The starting design is a 126-residue nanobody modelled against 4-oxalocrotonate tautomerase from Hyphomicrobiales. Every structure and binding outcome here comes from computational prediction, not measurement.

Target sequence: MSTNTQTTEKFIVIPYRKNRRNLTAAEMRPAQTEESAKRIAGLMAERFAGVVAYAVVVDEESGDMNEPRLLASYGEVPAAQED

Starting binder sequence: QVQLQESGGGLVQAGGSLRLSCAASGRTVSDYVTGWYRQAPGKEREFVATILSPIFTKYADSVKGRFTISRDNAKNTVYLQMNSLKPEDTAVYYCAAADYLTYLFRYRGGRGFGYWGQGTQVTVSS

Structure prediction before any mutation:
Amino acid sequence: MSTNTQTTEKFIVIPYRKNRRNLTAAEMRPAQTEESAKRIAGLMAERFAGVVAYAVVVDEESGDMNEPRLLASYGEVPAAQED
Amino acid sequence: QVQLQESGGGLVQAGGSLRLSCAASGRTVSDYVTGWYRQAPGKEREFVATILSPIFTKYADSVKGRFTISRDNAKNTVYLQMNSLKPEDTAVYYCAAADYLTYLFRYRGGRGFGYWGQGTQVTVSS
């Protein structure tokens, strides 16, 4: 709650390729805004088996990412609660 | 699945530099969130740095400006360049990795990394 606690909202886009029956992440793309993450995901969907975009809250001290919020999802992506 | 092996630790004088390497095998390192953690004797393991992509990196406040995390996809290796070392940096340094979505949804309170190396000792003398 102090001004020294640092959290920020970040936007990320994760593309997936499919090898036979497995989905493997390709390189993640960060985005500057929620709208740009959605736009990047839509564009990438033409080139990948699946694409998902999330907003996350990053704890700058620990590097933890929390409270993921789905922004866009295209094609085949892994289940969000999967181990 | 992915196996991680750290190297590059050693004894160095304060003010010196070391580069740690985390060589990945079994899987492509860019498919994972990768990070460095460290543990000094009698202390809890603490976050040092993470890399999600070449332009998405995070650092603990205590190492900002001195340490740089990077990734070489051709060598399947993540690096930690440590400059301006201080005695307080003395610790065992661990490389860790997690799937992106597992990291996002299962990572709570530092428990999201499922793959760890064996650690490499860094000792900084004054």

Numbering runs sequentially along each chain, without an antibody scheme. The binder's CDR3 lays Y100, L101, L104 and F105 over a largely hydrophobic surface that includes target strand residues I12, I14, Y54 and V56. From CDR2, L52 and F56 cover target M28 and M65. Around this patch, binder K58 and R71 form salt bridges with target E60 and E27, respectively. Each design is compared with the reference, meaning the best design so far.

The K58I edit in CDR2 is predicted to be beneficial. Isoleucine gives up the salt bridge to target E60 and lies against target V58 and E60, while binder K64 takes over the charge pairing. Binder D31 also reaches target T24. The gain may come from adding hydrophobic contact while the glutamate keeps a partner. This design becomes the reference.

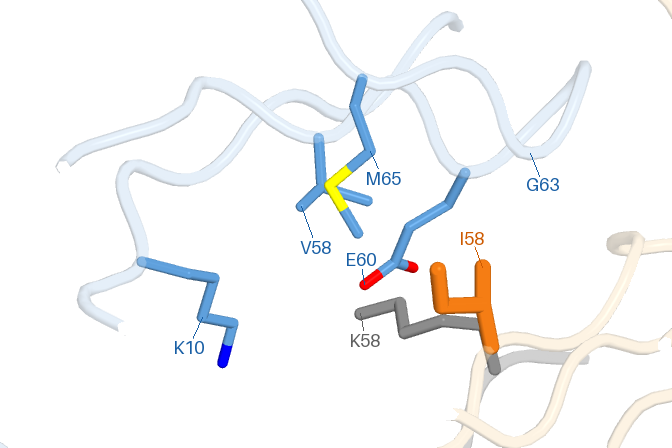
K58I, with the old side chain in gray, the new one in orange, and target K10, V58, E60, G63 and M65 in blue. In every panel, a dashed line is a polar contact in that particular model; only those that persist from model to model count as bonds in the text.

With L52F in CDR2, the design ranks lower. Phenylalanine meets the same target residues as leucine, M28 and M65, but binder D31 loses target T24 and binder L104 loses target V56. The larger ring finds no new partner and perhaps shifts the surrounding fit. L52 stays.

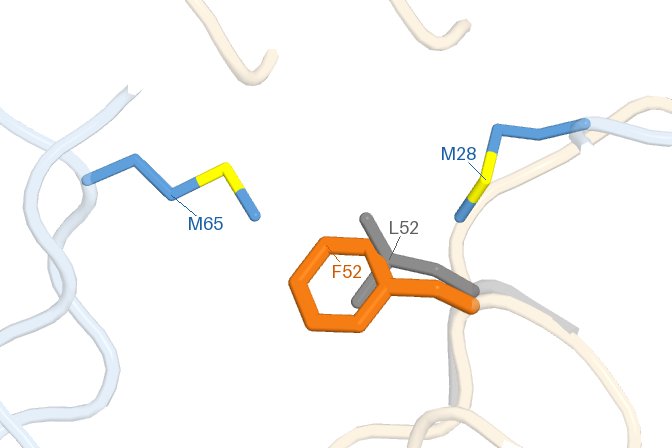
L52F beside target M28 and M65.

L104M in CDR3 is predicted to be neutral. Methionine keeps leucine's contacts with target I12, Y54 and V56 and drops the one with M65. A flexible hydrophobic chain seems to serve about equally well on these strands, and the reference is unchanged.

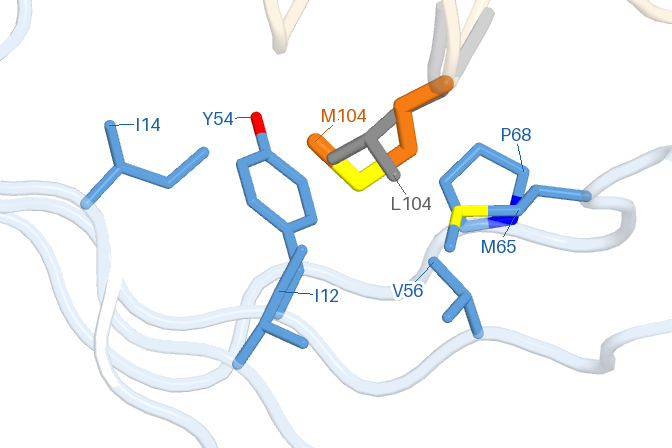
L104M among target I12, I14, Y54, V56, M65 and P68.

Predicted affinity holds level with G109Y in CDR3. Glycine only grazes target D64, whereas tyrosine rests on target S62 and hydrogen-bonds to D64 through its own backbone. There appears to be room for a ring beside this loop, but the added contact brings no clear advantage, and the edit is not kept.

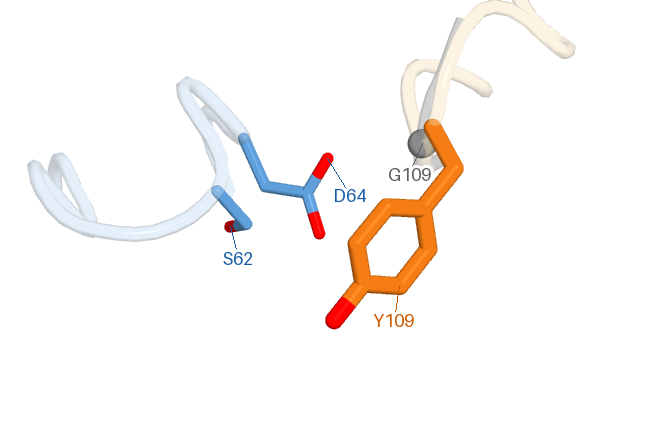
G109Y near target S62 and D64.

The Y107F design, also edited in CDR3, ranks alongside the reference. Removing the hydroxyl removes a hydrogen bond to the backbone of target S62, while the ring remains against target G63 and D64. That bond apparently contributes little. The reference retains tyrosine.

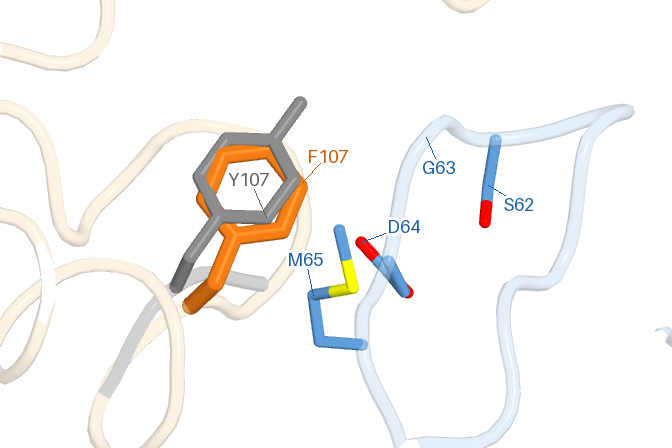
Y107F alongside target S62, G63, D64 and M65.

Y100L in CDR3 is predicted to be deleterious. Tyrosine spans target I14, A25 and M28, but leucine makes only glancing contact with I14 and M28. Binder I58, L101 and L104 also lose their respective contacts with target E60, Y54 and V56. The ring's reach probably helps seat the binder on this nonpolar patch, and Y100 is retained.

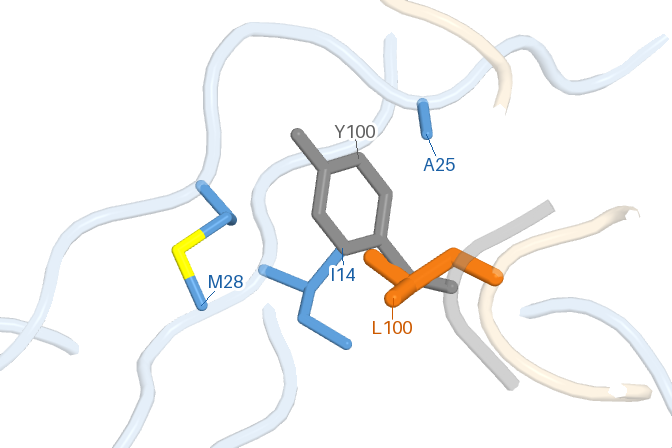
Y100L facing target I14, A25 and M28.

Predicted affinity rises with L104I. Isoleucine keeps target I12 and V56, lets go of Y54 and M65, and picks up P68. Since methionine made no difference here, the benefit plausibly lies in shape: branching close to the backbone may suit this hydrophobic site. The edit joins K58I in the reference.

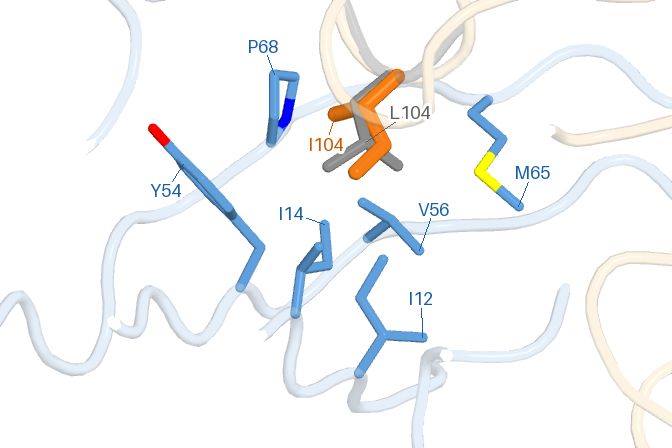
L104I surrounded by target I12, I14, Y54, V56, M65 and P68.

Y103I in CDR3 is inferior by the score. Tyrosine hydrogen-bonds to the backbone of target G63 and leans on target M65; isoleucine cannot make that bond and scarcely reaches M65. Neighbouring contacts rearrange, with binder I104 gaining target Y54 and M65 but losing P68, and binder F56 losing target M65. The shorter side chain seems unable to do either of tyrosine's jobs, and the edit is dropped.

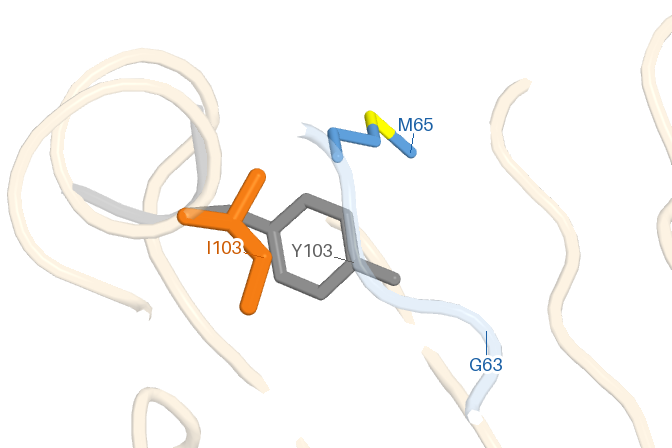
Y103I next to target G63 and M65.

Y103H, at the same position, ranks lower than the reference. Histidine preserves the contact with target M65 but lacks the bond to target G63. As with isoleucine, binder Y107 also loses its bond to target S62. Together, the two edits suggest that covering M65 is not enough and that tyrosine's hydroxyl helps anchor the target loop. Y103 stays.

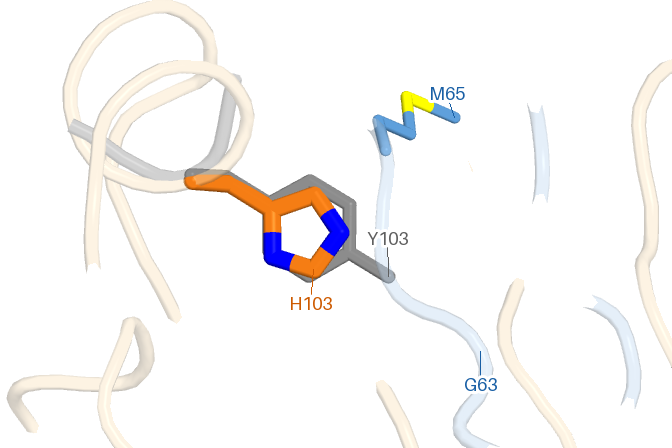
Y103H with target G63 and M65.

R108K in CDR3 leaves predicted affinity about where it was. Both residues hydrogen-bond to the backbone of target M65, and lysine adds contact with target D64 and a hydrogen bond to target N66. Either long, positively charged side chain seems adequate beside this acidic stretch. The reference keeps arginine.

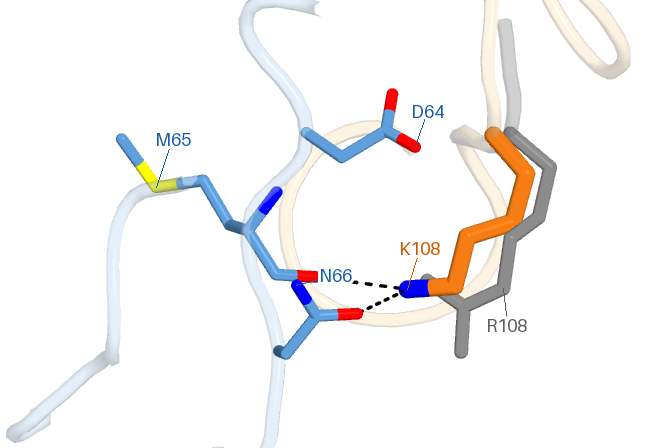
R108K beside target D64, M65 and N66.

The CDR3 edit F105L is neutral by the score. Leucine touches target Y54, P68 and A80, just as phenylalanine does. Nearby gains and losses may offset each other: binder L101 gains target Y16, for example, while binder I104 trades target V56 and P68 for Y54. An aromatic ring appears unnecessary here, though the edit is not carried forward.

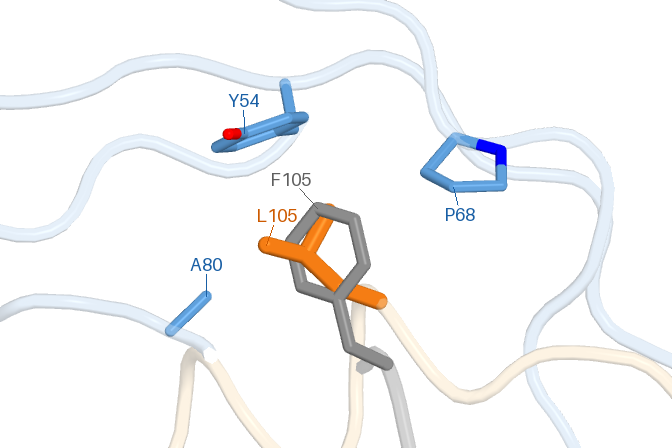
F105L against target Y54, P68 and A80.

With Y107N, the design is superior by the score. Tyrosine's bond to the target S62 backbone and its contacts with target G63 and D64 give way to a hydrogen bond from asparagine to D64. Elsewhere, binder D31 gains a salt bridge with target R17. Given that phenylalanine was neutral, a compact donor directed at the aspartate may suit this polar edge better than either ring. N107 enters the reference.

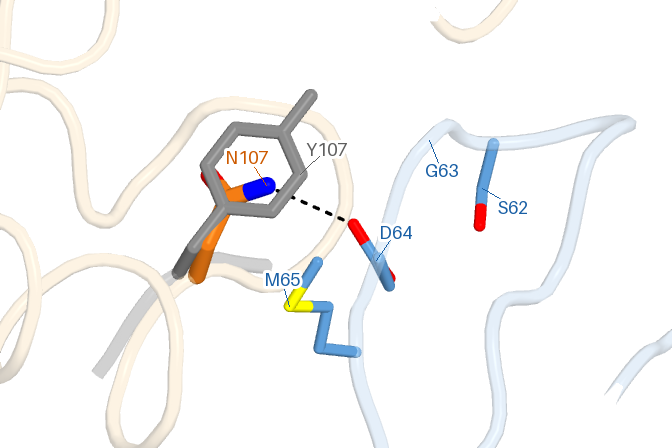
Y107N near target S62, G63, D64 and M65.

Predicted affinity falls sharply with S53L in CDR2. Serine sits at the fringe of target E27, M28 and P30, while leucine presses against all of them and R29 too. Other contacts appear, but binder F56 loses target P30 and binder D31 loses its salt bridge to target R17. The extra bulk probably crowds a closely fitting spot. S53 is retained.

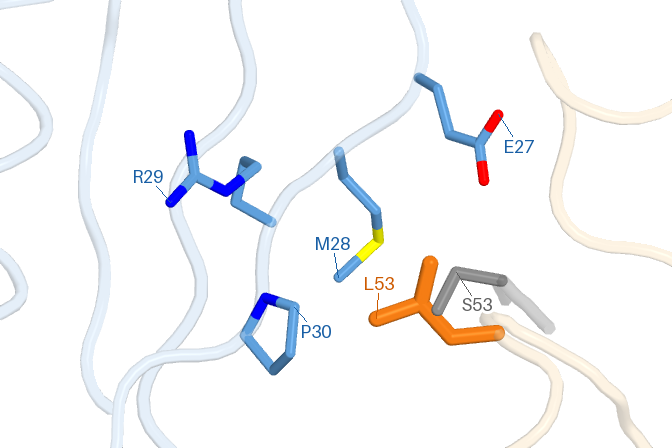
S53L facing target E27, M28, R29 and P30.

L101F in CDR3 ranks lower. Leucine bridges target Y54 and P78, whereas phenylalanine leaves the strand residue and lies along target loop residues P78, A79 and A80. Binder I104 picks up target Y54, but the bond from binder R108 to target M65 and the salt bridge from binder D31 to target R17 both disappear. The ring may be too large for leucine's place, and the reference stands.

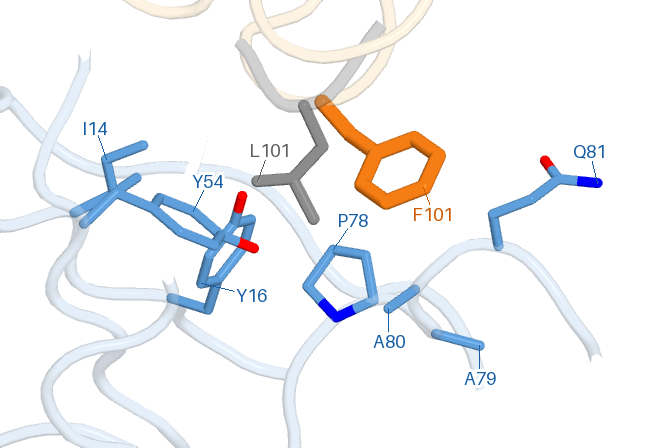
L101F among target I14, Y16, Y54 and P78 through Q81.

S53F is predicted to be strongly deleterious. Where serine only skims the surface, phenylalanine sits against target E27 and M28. Binder N107 switches its hydrogen bond from target D64 to the G63 backbone, binder R108 loses its bond to target M65, and binder D31 parts from target R17. With both leucine and phenylalanine ranking far lower, limited space is a likely cause, though the loss of serine's polarity could also matter. The edit is dropped.

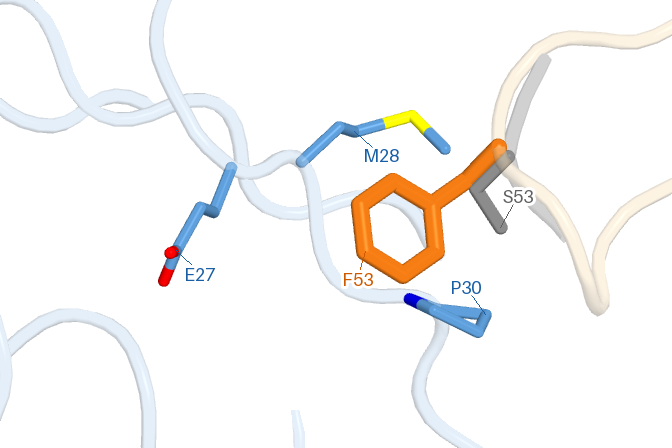
S53F beside target E27, M28 and P30.

The design carrying D31T in CDR1 ranks higher. Aspartate pairs with target R17 and touches T24; threonine instead settles against target A25 and A26, and binder S30 gains contact with target E27. A small, uncharged side chain with a methyl group plausibly fits these alanines well enough to outweigh the lost salt bridge. The edit is kept.

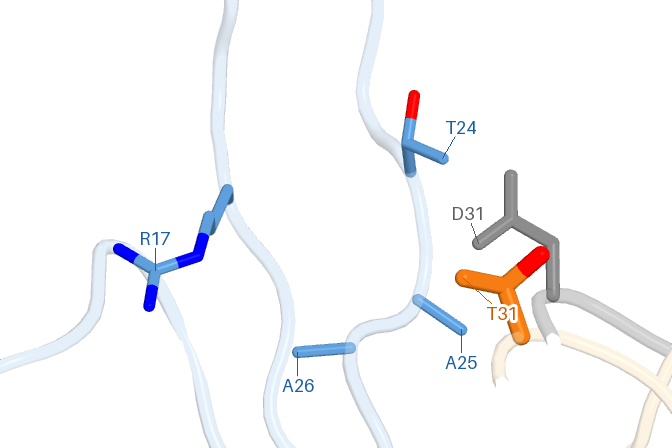
D31T with target R17, T24, A25 and A26.

The best design overall combines D31T, K58I, L104I and Y107N. It ranks far higher than the start, and its interface is predicted with confidence.

Final binder sequence: QVQLQESGGGLVQAGGSLRLSCAASGRTVSTYVTGWYRQAPGKEREFVATILSPIFTIYADSVKGRFTISRDNAKNTVYLQMNSLKPEDTAVYYCAAADYLTYIFRNRGGRGFGYWGQGTQVTVSS

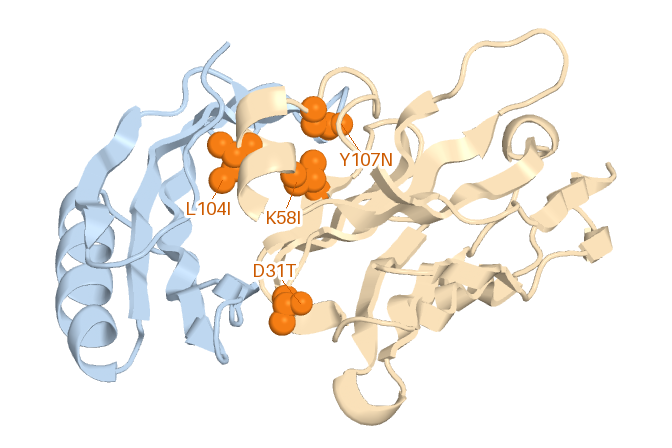
The final complex, with the target in pale blue, the binder in pale orange, and the side chains that differ from the start as orange spheres.

The predictions favor a binder that covers the target's hydrophobic strands with closely fitting CDR2 and CDR3 side chains. On the binder, that means leucine at 52 and 101, isoleucine at 58 and 104, and tyrosine at 100, with either phenylalanine or leucine at 105. Binder F56 also lies across this patch, although no edit tests it. At 103 they favor tyrosine, which both covers target M65 and bonds to the target G63 backbone.

Around the rim, they favor a compact hydrogen-bond donor at binder 107 for target D64, arginine or lysine at binder 108, and threonine at binder 31 against the target's alanines. Framework K64 and R71 supply the modelled partners for target E60 and E27. The changes to avoid are bulky hydrophobic residues at binder 53 above all, then phenylalanine at 52 or 101 and shorter replacements for the tyrosines at 100 and 103.